# Rebuilding the face of a small phosphoesterase binder

The surface in question is a patch where a strand edge, a neighboring helix and a few loops meet. It is mixed terrain: greasy and aromatic side chains in the middle, with acidic and basic ones around the rim. The target is a phosphoesterase from the Terrabacteria group of bacteria, and the binder is a 68-residue miniprotein that covers the patch with one strand, the loop after it and a long helix.

Every structure and every outcome below was computed by a model; none was measured in a laboratory.

Target sequence: MRILILSDTHSSNVEMDLSSFDYVFHCGDRGVFKKLDNIYYVRGNCDFRGPKEIEMEINNKKFYITHGDMYGVKQDYNRLFYRAKELNADVVLFGHTHRCAHFEIEDILFINPGAYEDTFYVIIDNDSLEYYMGERCYKKFEFKW

Starting binder sequence: MILEFEISYEKDGRRREAKASINLESREAELEVLGTKFWFLFSGRERSPRRWVRFLRRFARRFARRRR

Modelled complex:
């Protein structure tokens, strides 16, 4: 299972082979402009189209994808956490802050891949959660399915 | 070059300390507040360790004030 997570691409081109991933999640502020059926994206504060939120179950894990702007994630994560609890999410993917983040609150995992325009993104590769800058994986966490 | 420091905050009428560290070379920060561990990576646009410390202090205090 390989999942690509990216956000905040703005005017940057995504130069990866997206068809090699089982899922591609874009957390908002300019999407991925390719016609592939494995790409899921939410509308950020700079976007005009797309859903504001996506819920998806993968291998019995509930993924919740949002940009985070509606929940004030630049100030703190309290409102986003409440929303994730309402949805019974196991994993929250968000963007907006342009800052990579990894944390778990009450068994809910929160992932911000950083901004792709600054070359940041995340790959879940089976049980490995990997933060990249450009071609370098510089931080790994365990991902429990 | 790792900066390690504590952040004072109040929870349930008690003064507590959050533990924080910043790796100046990698721009990574670790923060532990109320048993919850946070990892952040600061972008190149956040150039000052003083601003990173300010962010972590504000973040820790806001997290500690959250309702259950």
């Amino acid at each position: 299972m390989r999942i690509l997570i990216l956000s905040d691409t703005h005017s940057s081109n995504v130069e990866m082979d997206l068809s090699s991933f089982d899922y591609v999640f874009h957390c908002g502020d300019r999407g991925v402009f390719k016609k592939l059926d494995n790409i899921y994206y939410v509308r950020g504060n700079c976007d005009f189209r797309g859903p504001k939120e996506i819920e998806m179950e993968i291998n019995n894990k509930k993924f919740y994808i949002t940009h985070g702007d509606m929940y004030g994630v630049k100030q703190d994560y309290n409102r986003l956490f409440y929303r994730a609890k309402e949805l019974n999410a196991d994993v929250v993917l968000f963007g907006h802050t342009h800052r990579c983040a990894h944390f778990e609150i009450e068994d809910i995992l929160f992932i911000n891949p950083g901004a792709y325009e600054d070359t940041f993104y995340v790959i879940i590769d089976n049980d490995s959660l990997e933060y990249y800058m450009g071609e370098r994986c510089y931080k790994k966490f365990e991902f429990k399915w | 070059m790792i900066l390690e420091f504590e952040i004072s905050y109040e929870k349930d009428g008690r003064r507590r300390e959050a533990k924080a560290s910043i790796n100046l070379e990698s721009r990574e920060a670790e923060l532990e507040v109320l048993g919850t561990k946070f990892w952040f990576l600061f972008s190149g646009r956040e150039r000052s360790p003083r601003r990173w410390v300010r962010f972590l202090r504000r973040f820790a205090r806001r997290f500690a004030r959250r309702r259950r």

In the starting design, binder strand 4 ran alongside target strand residues C100 to H102. Binder W39 lay over C100, A101, Y131, K139 and F141, while binder F38 met target F103. The following loop placed binder R45 near target H98 and D118, and binder E46 near target R99. On the binder's helix, F55, F59, R62, F63 and R66 faced the target's R99, its helix around Y77 and N78, and I105. Substitutions were tried one design at a time, each on the running best.

## R45H

This substitution replaced arginine with histidine in the binder loop after strand 4. The predicted effect was neutral, so the starting design remained the running best. R45 had made a hydrogen bond to target H98 and a salt bridge with D118; H45 kept only a hydrogen bond to D118. Histidine is smaller but still polar, which may be why it could stay in touch with the acid.

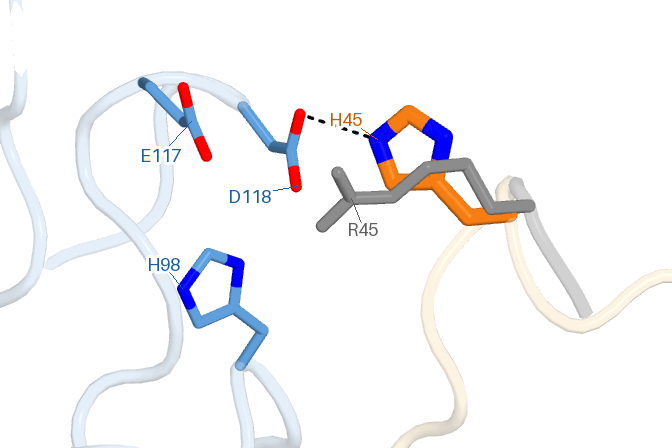
R45H in close-up, with the old side chain in gray, the new one in orange and target residues H98, E117 and D118 in blue. In every panel, a dashed line is a polar contact in that particular model; the discussion ignores those that don't recur across predictions.

## R45I

Here the same loop arginine became isoleucine. Again the predicted effect was neutral, and nothing was carried forward. I45 had no lasting contact with the target, since its hydrocarbon side chain can form neither the hydrogen bond to H98 nor the salt bridge with D118. Taken with R45H, this suggests that the arginine's polar contacts added little to predicted binding in this background.

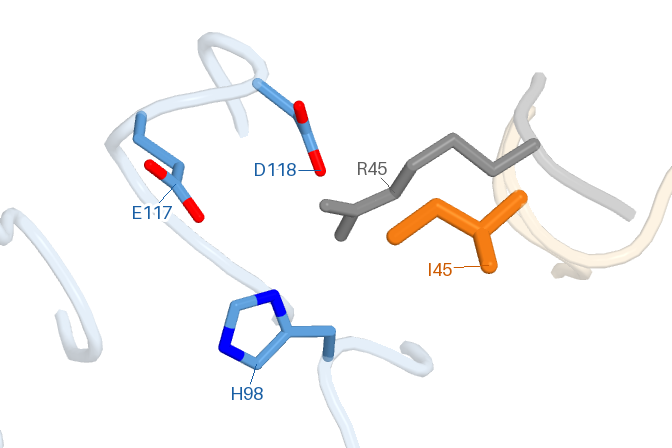
R45I in close-up, near target residues H98, E117 and D118.

## R67Y

This substitution put tyrosine in place of arginine just past the binder's helix. The predicted effect was positive, and R67Y was carried forward. R67 had held no lasting contact, whereas Y67 packed against target F81 and I105 and formed a hydrogen bond to E106. An aromatic ring with a polar hydroxyl plausibly suits a spot that offers both greasy and polar partners. Nearby, the salt bridge with target D76 passed from binder R62 to binder R66.

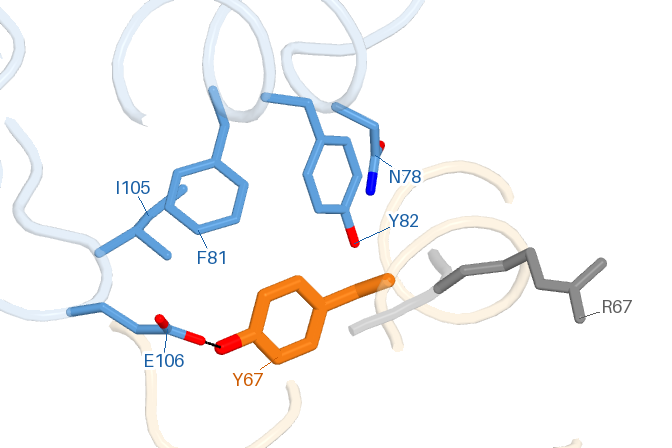
R67Y in close-up, with target residues N78, F81, Y82, I105 and E106.

## T36V + L41S

Two substitutions in binder strand 4 came together: threonine to valine at 36 and leucine to serine at 41. The pair had a positive predicted effect and became part of the running best. Position 36 only grazed target E104 and I105 before and after. At 41, the backbone pairing with C100 survived; serine gave up leucine's contact with F120 but added a hydrogen bond to Y138, as a small polar side chain can. Binder E28 also gained a salt bridge with target K139, while R45 lost one with E117. The design does not show which substitution mattered.

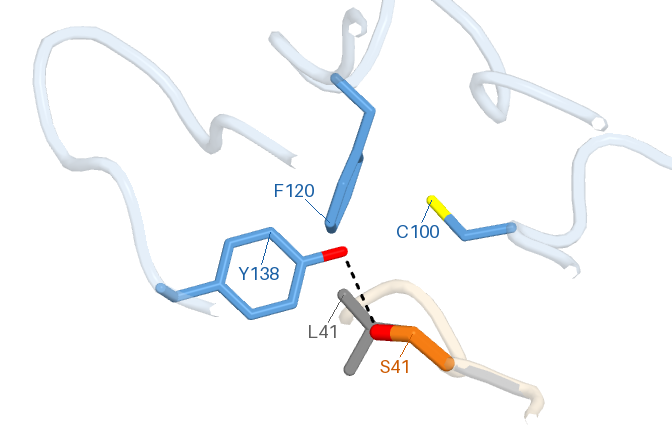
L41S from the paired design, beside target residues C100, F120 and Y138.

## F55Y

This substitution added a hydroxyl to the phenylalanine at position 55, on the binder's helix. The predicted effect was negative, so F55 stayed. Both side chains packed against target R99, and binder R62 even picked up contact with D76. The contacts therefore do not explain the drop.

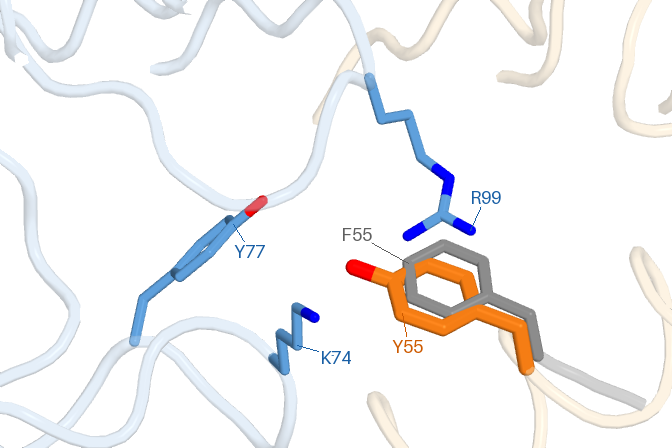
F55Y in close-up, near target residues K74, Y77 and R99.

## E46Q

In the binder loop, glutamate 46 became glutamine, nearly the same shape without the charge. Its predicted effect was negative, and the running best was unchanged. E46 had made a salt bridge with target R99; Q46 kept no lasting contact. Losing the charge that matched R99 is the likeliest reason. Contacts further off also went, including those of binder S41 with Y138.

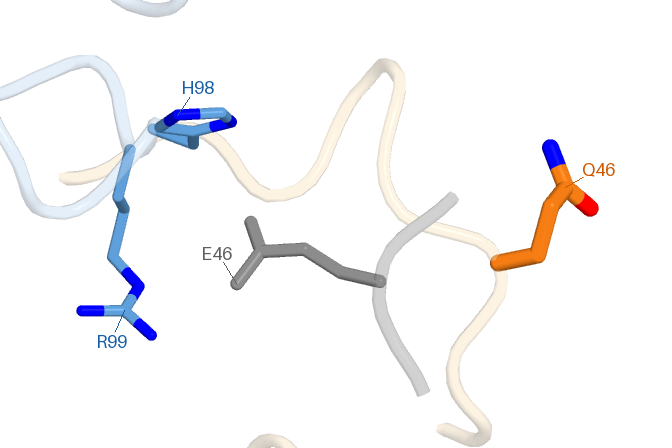
E46Q in close-up, with target residues H98 and R99.

## F59L

This substitution exchanged phenylalanine for leucine in the middle of the binder's helix. A positive effect was predicted, and F59L joined the running best. Both side chains packed against target D76 and Y77, so the direct contacts barely differed. Around them, binder R62 gained contact with D76, and Y67 with E106. Leucine's smaller bulk may have let these neighbors settle closer, though that is only an inference.

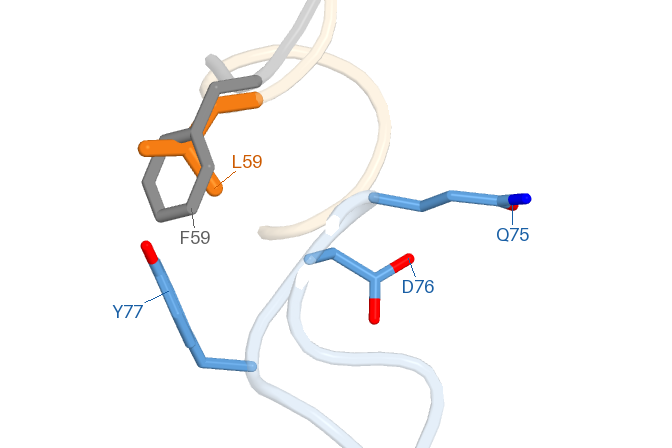
F59L in close-up, with target residues Q75, D76 and Y77.

## S41L

Position 41 on binder strand 4 went back to leucine, this time with V36 and the other accepted substitutions in place. The predicted effect was neutral, and serine was kept. L41 regained packing on target F120 and lost the hydrogen bond to Y138, while the backbone pairing with C100 held. Elsewhere, the salt bridge between binder E28 and target K139 disappeared. Greasy contact and polar contact may simply have offset each other. The result also leaves open whether serine drove the earlier gain of T36V + L41S.

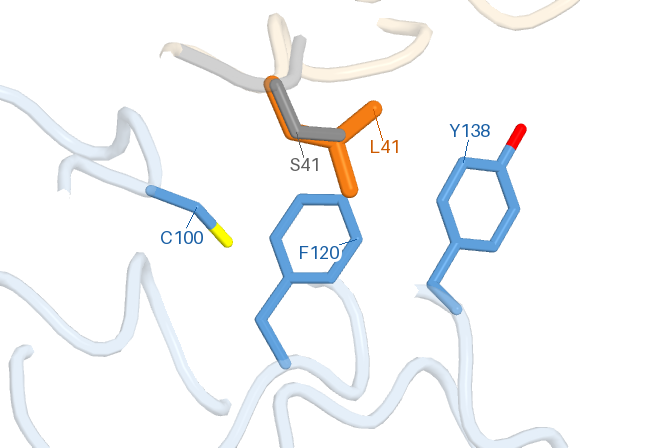
S41L in close-up, with target residues C100, F120 and Y138.

## F55Y, after F59L

Tyrosine was placed at helix position 55 once more, now beside L59. This time the predicted effect was neutral, and phenylalanine remained. Y55 still packed against target R99 and now also formed a hydrogen bond to Y77. That extra polar contact may have made up for whatever cost F55Y carried before, but the contacts do not settle it.

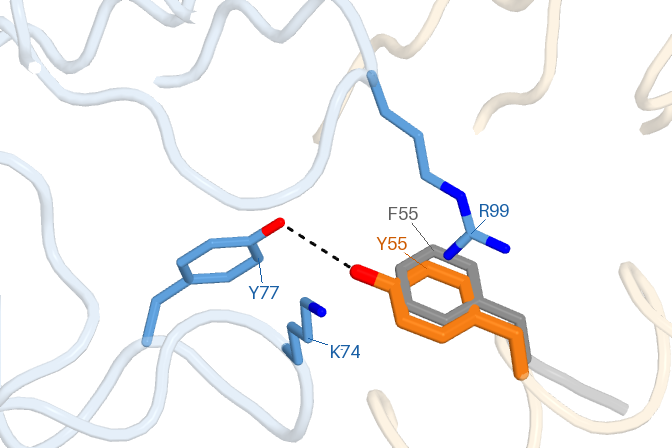
F55Y in the L59 background, near target residues K74, Y77 and R99.

## Y67M

Past the end of the binder's helix, tyrosine 67 became methionine. The predicted effect was neutral, leaving Y67 in the running best. Y67 had touched target F81, I105 and E106 and made a hydrogen bond to E106; M67 kept only the packing on F81. Binder R66 also lost its salt bridge with D76, while R58 gained a hydrogen bond to Q75. Since methionine did as well, the hydroxyl looks dispensable, and a greasy, uncharged side chain may be enough.

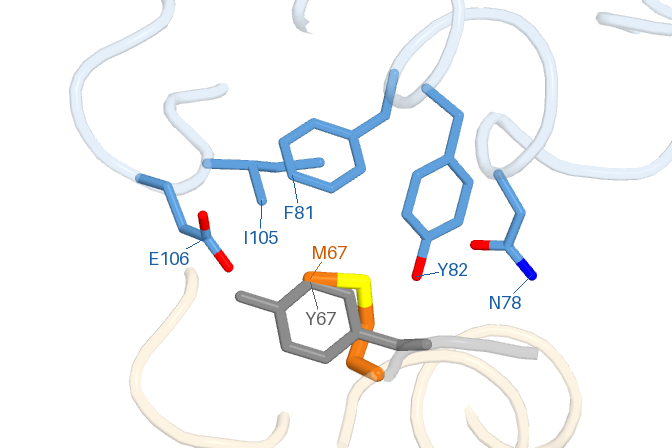
Y67M in close-up, with target residues N78, F81, Y82, I105 and E106.

## W39R

This substitution replaced tryptophan with arginine at the center of binder strand 4. A large negative effect was predicted, and W39 stayed. W39 had packed against target C100, A101, H102, Y131, Y138, K139 and F141, and its backbone paired with H102. With arginine, the binder was predicted to sit elsewhere, with R39 forming a salt bridge with target E55. A charged side chain is probably a poor stand-in for a broad aromatic one on this largely greasy patch.

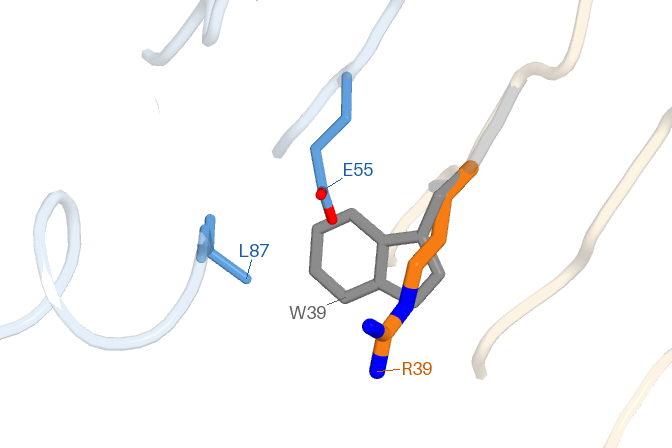
W39R, with the old binder laid onto the new pose, near target residues E55 and L87.

## F38L + W39F

Two neighbors on binder strand 4 changed together, phenylalanine to leucine at 38 and tryptophan to phenylalanine at 39. The predicted effect was strongly negative, and neither was kept. L38 held the same partners as F38, target Y77 and F103. F39 kept the backbone pairing with H102 and packing on H102, K139 and F141, but lost C100, A101, Y131 and Y138. Phenylalanine is aromatic yet smaller, so lost coverage may be to blame. The contacts point toward position 39, though the pair cannot prove it.

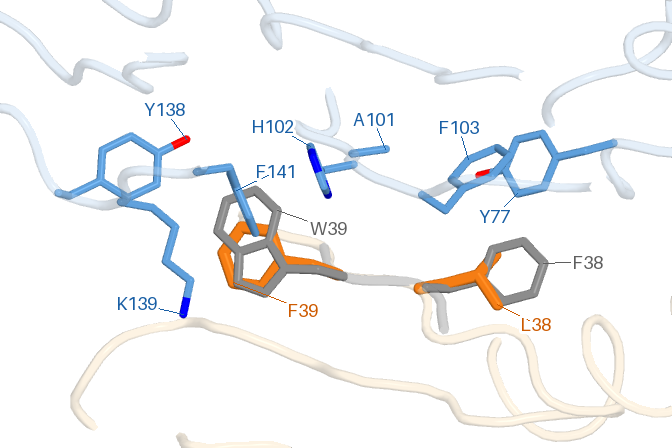
F38L and W39F in close-up, with target residues Y77, A101, H102, F103, Y138, K139 and F141.

## V36F + F55L

This design combined a larger side chain on binder strand 4, valine to phenylalanine, with a smaller one on the helix, phenylalanine to leucine. Together their predicted effect was neutral, so V36 and F55 were retained. F36 added contact with target E106 to valine's contact with I105, and L55 still packed against R99. Meanwhile, binder L59 lost D76 and Y67 lost I105. Either change could be hiding an opposite effect from the other.

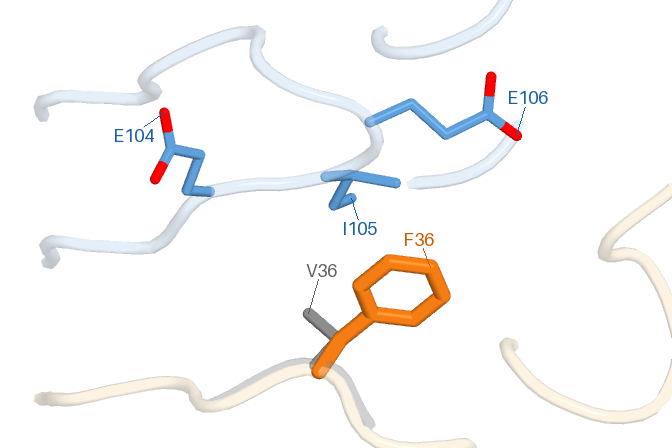
V36F from the paired design, with target residues E104, I105 and E106.

## R66N

Near the end of the binder's helix, arginine 66 became asparagine. The predicted effect was positive, and R66N was carried forward. R66 had made a salt bridge with target D76, packed on N78 and formed a backbone hydrogen bond to Y82. N66 kept the packing, traded the salt bridge for a hydrogen bond to D76, and made its backbone hydrogen bond to N78 instead. A short polar side chain evidently could still serve this corner in the model, but the contacts alone do not say why it did better.

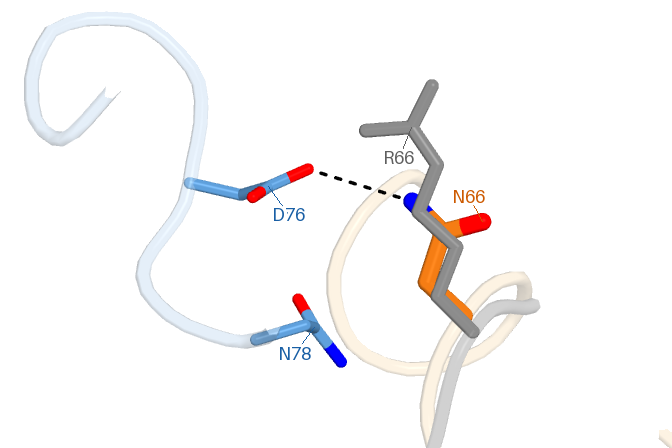
R66N in close-up, with target residues D76 and N78.

## W39Q

Glutamine took the place of tryptophan at position 39 on binder strand 4. The predicted effect was negative by a wide margin, and the running best held. The model could not settle on a placement for this binder, so there are no new contacts to interpret. What was given up was W39's broad packing, from C100 across to F141. Glutamine is smaller and polar, which likely left the greasy patch poorly covered.

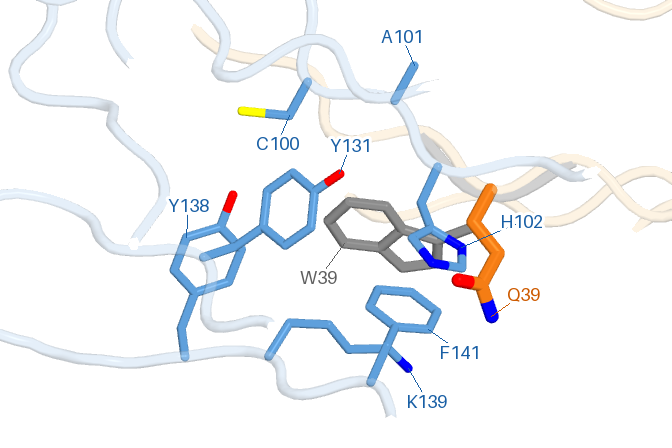
W39Q laid onto the earlier design's pose, with target residues C100, A101, H102, Y131, Y138, K139 and F141.

## R62N

One turn before N66 on the binder's helix, arginine 62 was also changed to asparagine. This had a neutral predicted effect, and arginine stayed. R62 had packed on target Q75 and D76 and made a salt bridge with D76; N62 kept only the packing on D76. Binder N66 still had its own hydrogen bond to D76, which may have softened the loss.

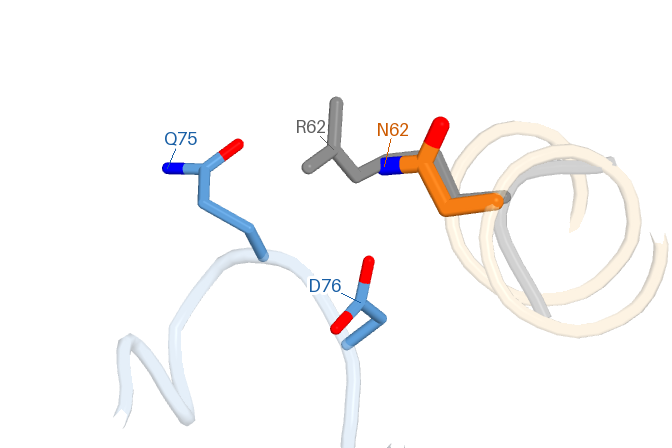
R62N in close-up, with target residues Q75 and D76.

## S41D + F55R

Two charges were introduced at once, aspartate at 41 on binder strand 4 and arginine at 55 on the helix. The predicted effect was negative, and both were left out. D41 retained serine's contacts with target C100 and Y138. R55 still packed on target R99, but now set positive charge against positive charge. That repulsion is a plausible cause, although neither substitution was tested alone here.

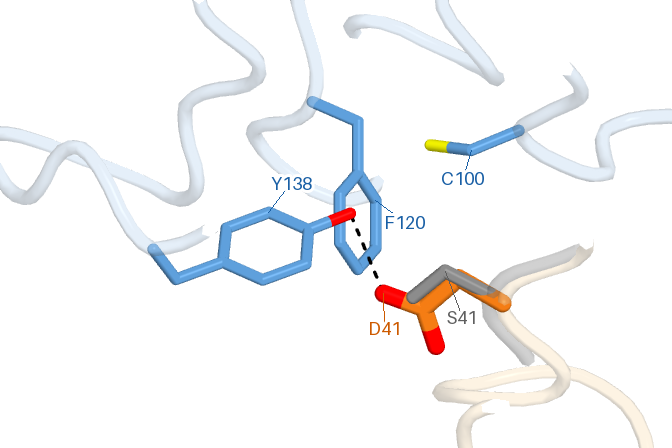
S41D from the paired design, with target residues C100, F120 and Y138.

## E28K + K37Q

This design swapped glutamate for lysine at 28 on binder strand 3, and lysine for glutamine at 37 on strand 4. Their joint predicted effect was negative, and the running best stood. E28 had made a salt bridge with target K139. K28 instead packed on Y138 and formed a hydrogen bond to its backbone, while position 37 stayed at the margin of the interface throughout. Placing lysine near K139 probably cost something, but the pairing leaves that uncertain.

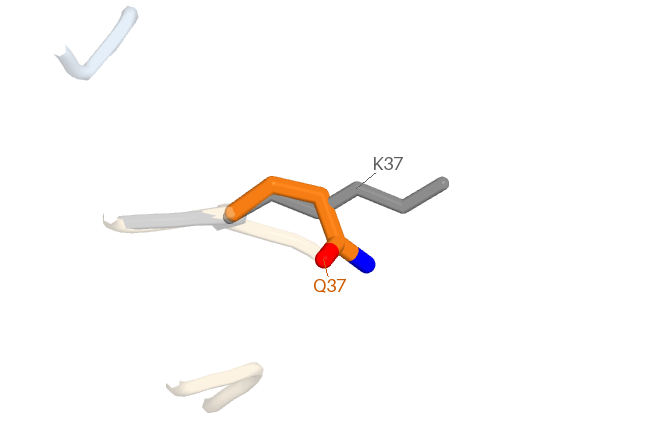
K37Q from the paired design, where no target residue is close enough to be drawn.

## W39L

Leucine replaced tryptophan at position 39 on binder strand 4. The predicted effect was sharply negative, and W39 was kept. L39 preserved the backbone pairing with target H102 and packed on H102 and F141, but lost C100, A101, Y131, Y138 and K139. Binder F40 and F42 also lost their contact with R99. Leucine is greasy but much smaller than tryptophan, so greasiness without size was apparently not enough.

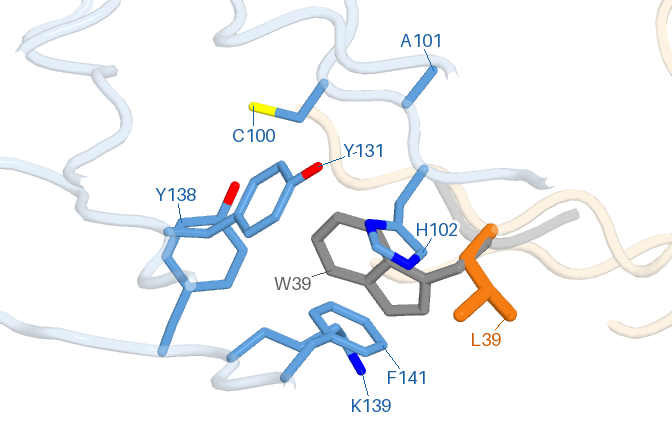
W39L in close-up, with target residues C100, A101, H102, Y131, Y138, K139 and F141.

## The best design

The overall best was the R66N design, which carried T36V, L41S, F59L, R66N and R67Y together. Its predicted improvement over the starting design was large, and the model placed its interface with confidence.

Best binder sequence: MILEFEISYEKDGRRREAKASINLESREAELEVLGVKFWFSFSGRERSPRRWVRFLRRLARRFARNYR

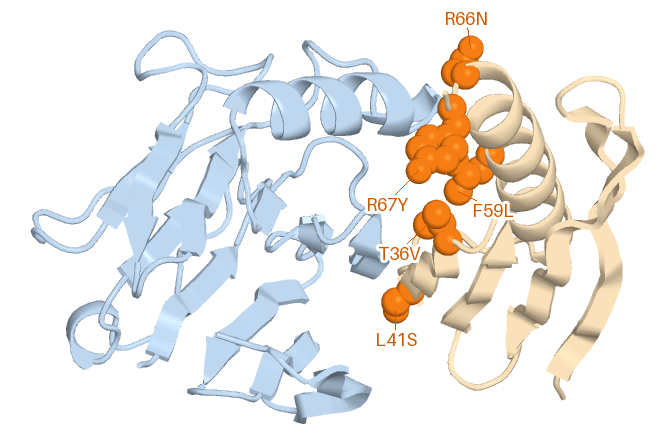
The whole complex, with the target in pale blue, the binder in pale orange and the side chains that differ from the start shown as orange spheres.

## What this target wants from a binder

The predictions favor, above all, a tryptophan at binder position 39. It spans the patch from target C100 and A101 to Y131 and F141. Arginine, glutamine and leucine each brought a large predicted loss there, as did phenylalanine when paired with F38L. Backbone pairing with H102 was not enough by itself: leucine and phenylalanine both kept it.

Around that center, the predictions favor matching charge. Binder position 46 wants an acid facing target R99. An acid at 28 facing K139 also looks useful, but the evidence is weaker: lysine was tried only alongside K37Q, and S41L lost that salt bridge without a predicted penalty. At 55, phenylalanine is the safe choice. Tyrosine's result depended on its surroundings, leucine was neutral in a pair, and arginine, which faces R99 with like charge, appeared only in a pair that did worse.

Along target D76 and N78, leucine at 59 and asparagine at 66 were favored, while 62 accepted arginine or asparagine. At 67, tyrosine improved on arginine and methionine matched it, so an uncharged side chain that packs on F81 seems to suffice. Position 41 took serine or leucine about equally, and 45 was tolerant in the starting design.

What the predictions advise against is shrinking or charging the residue at 39, removing the acid at 46, and, more tentatively, pointing positive charge at R99 or K139.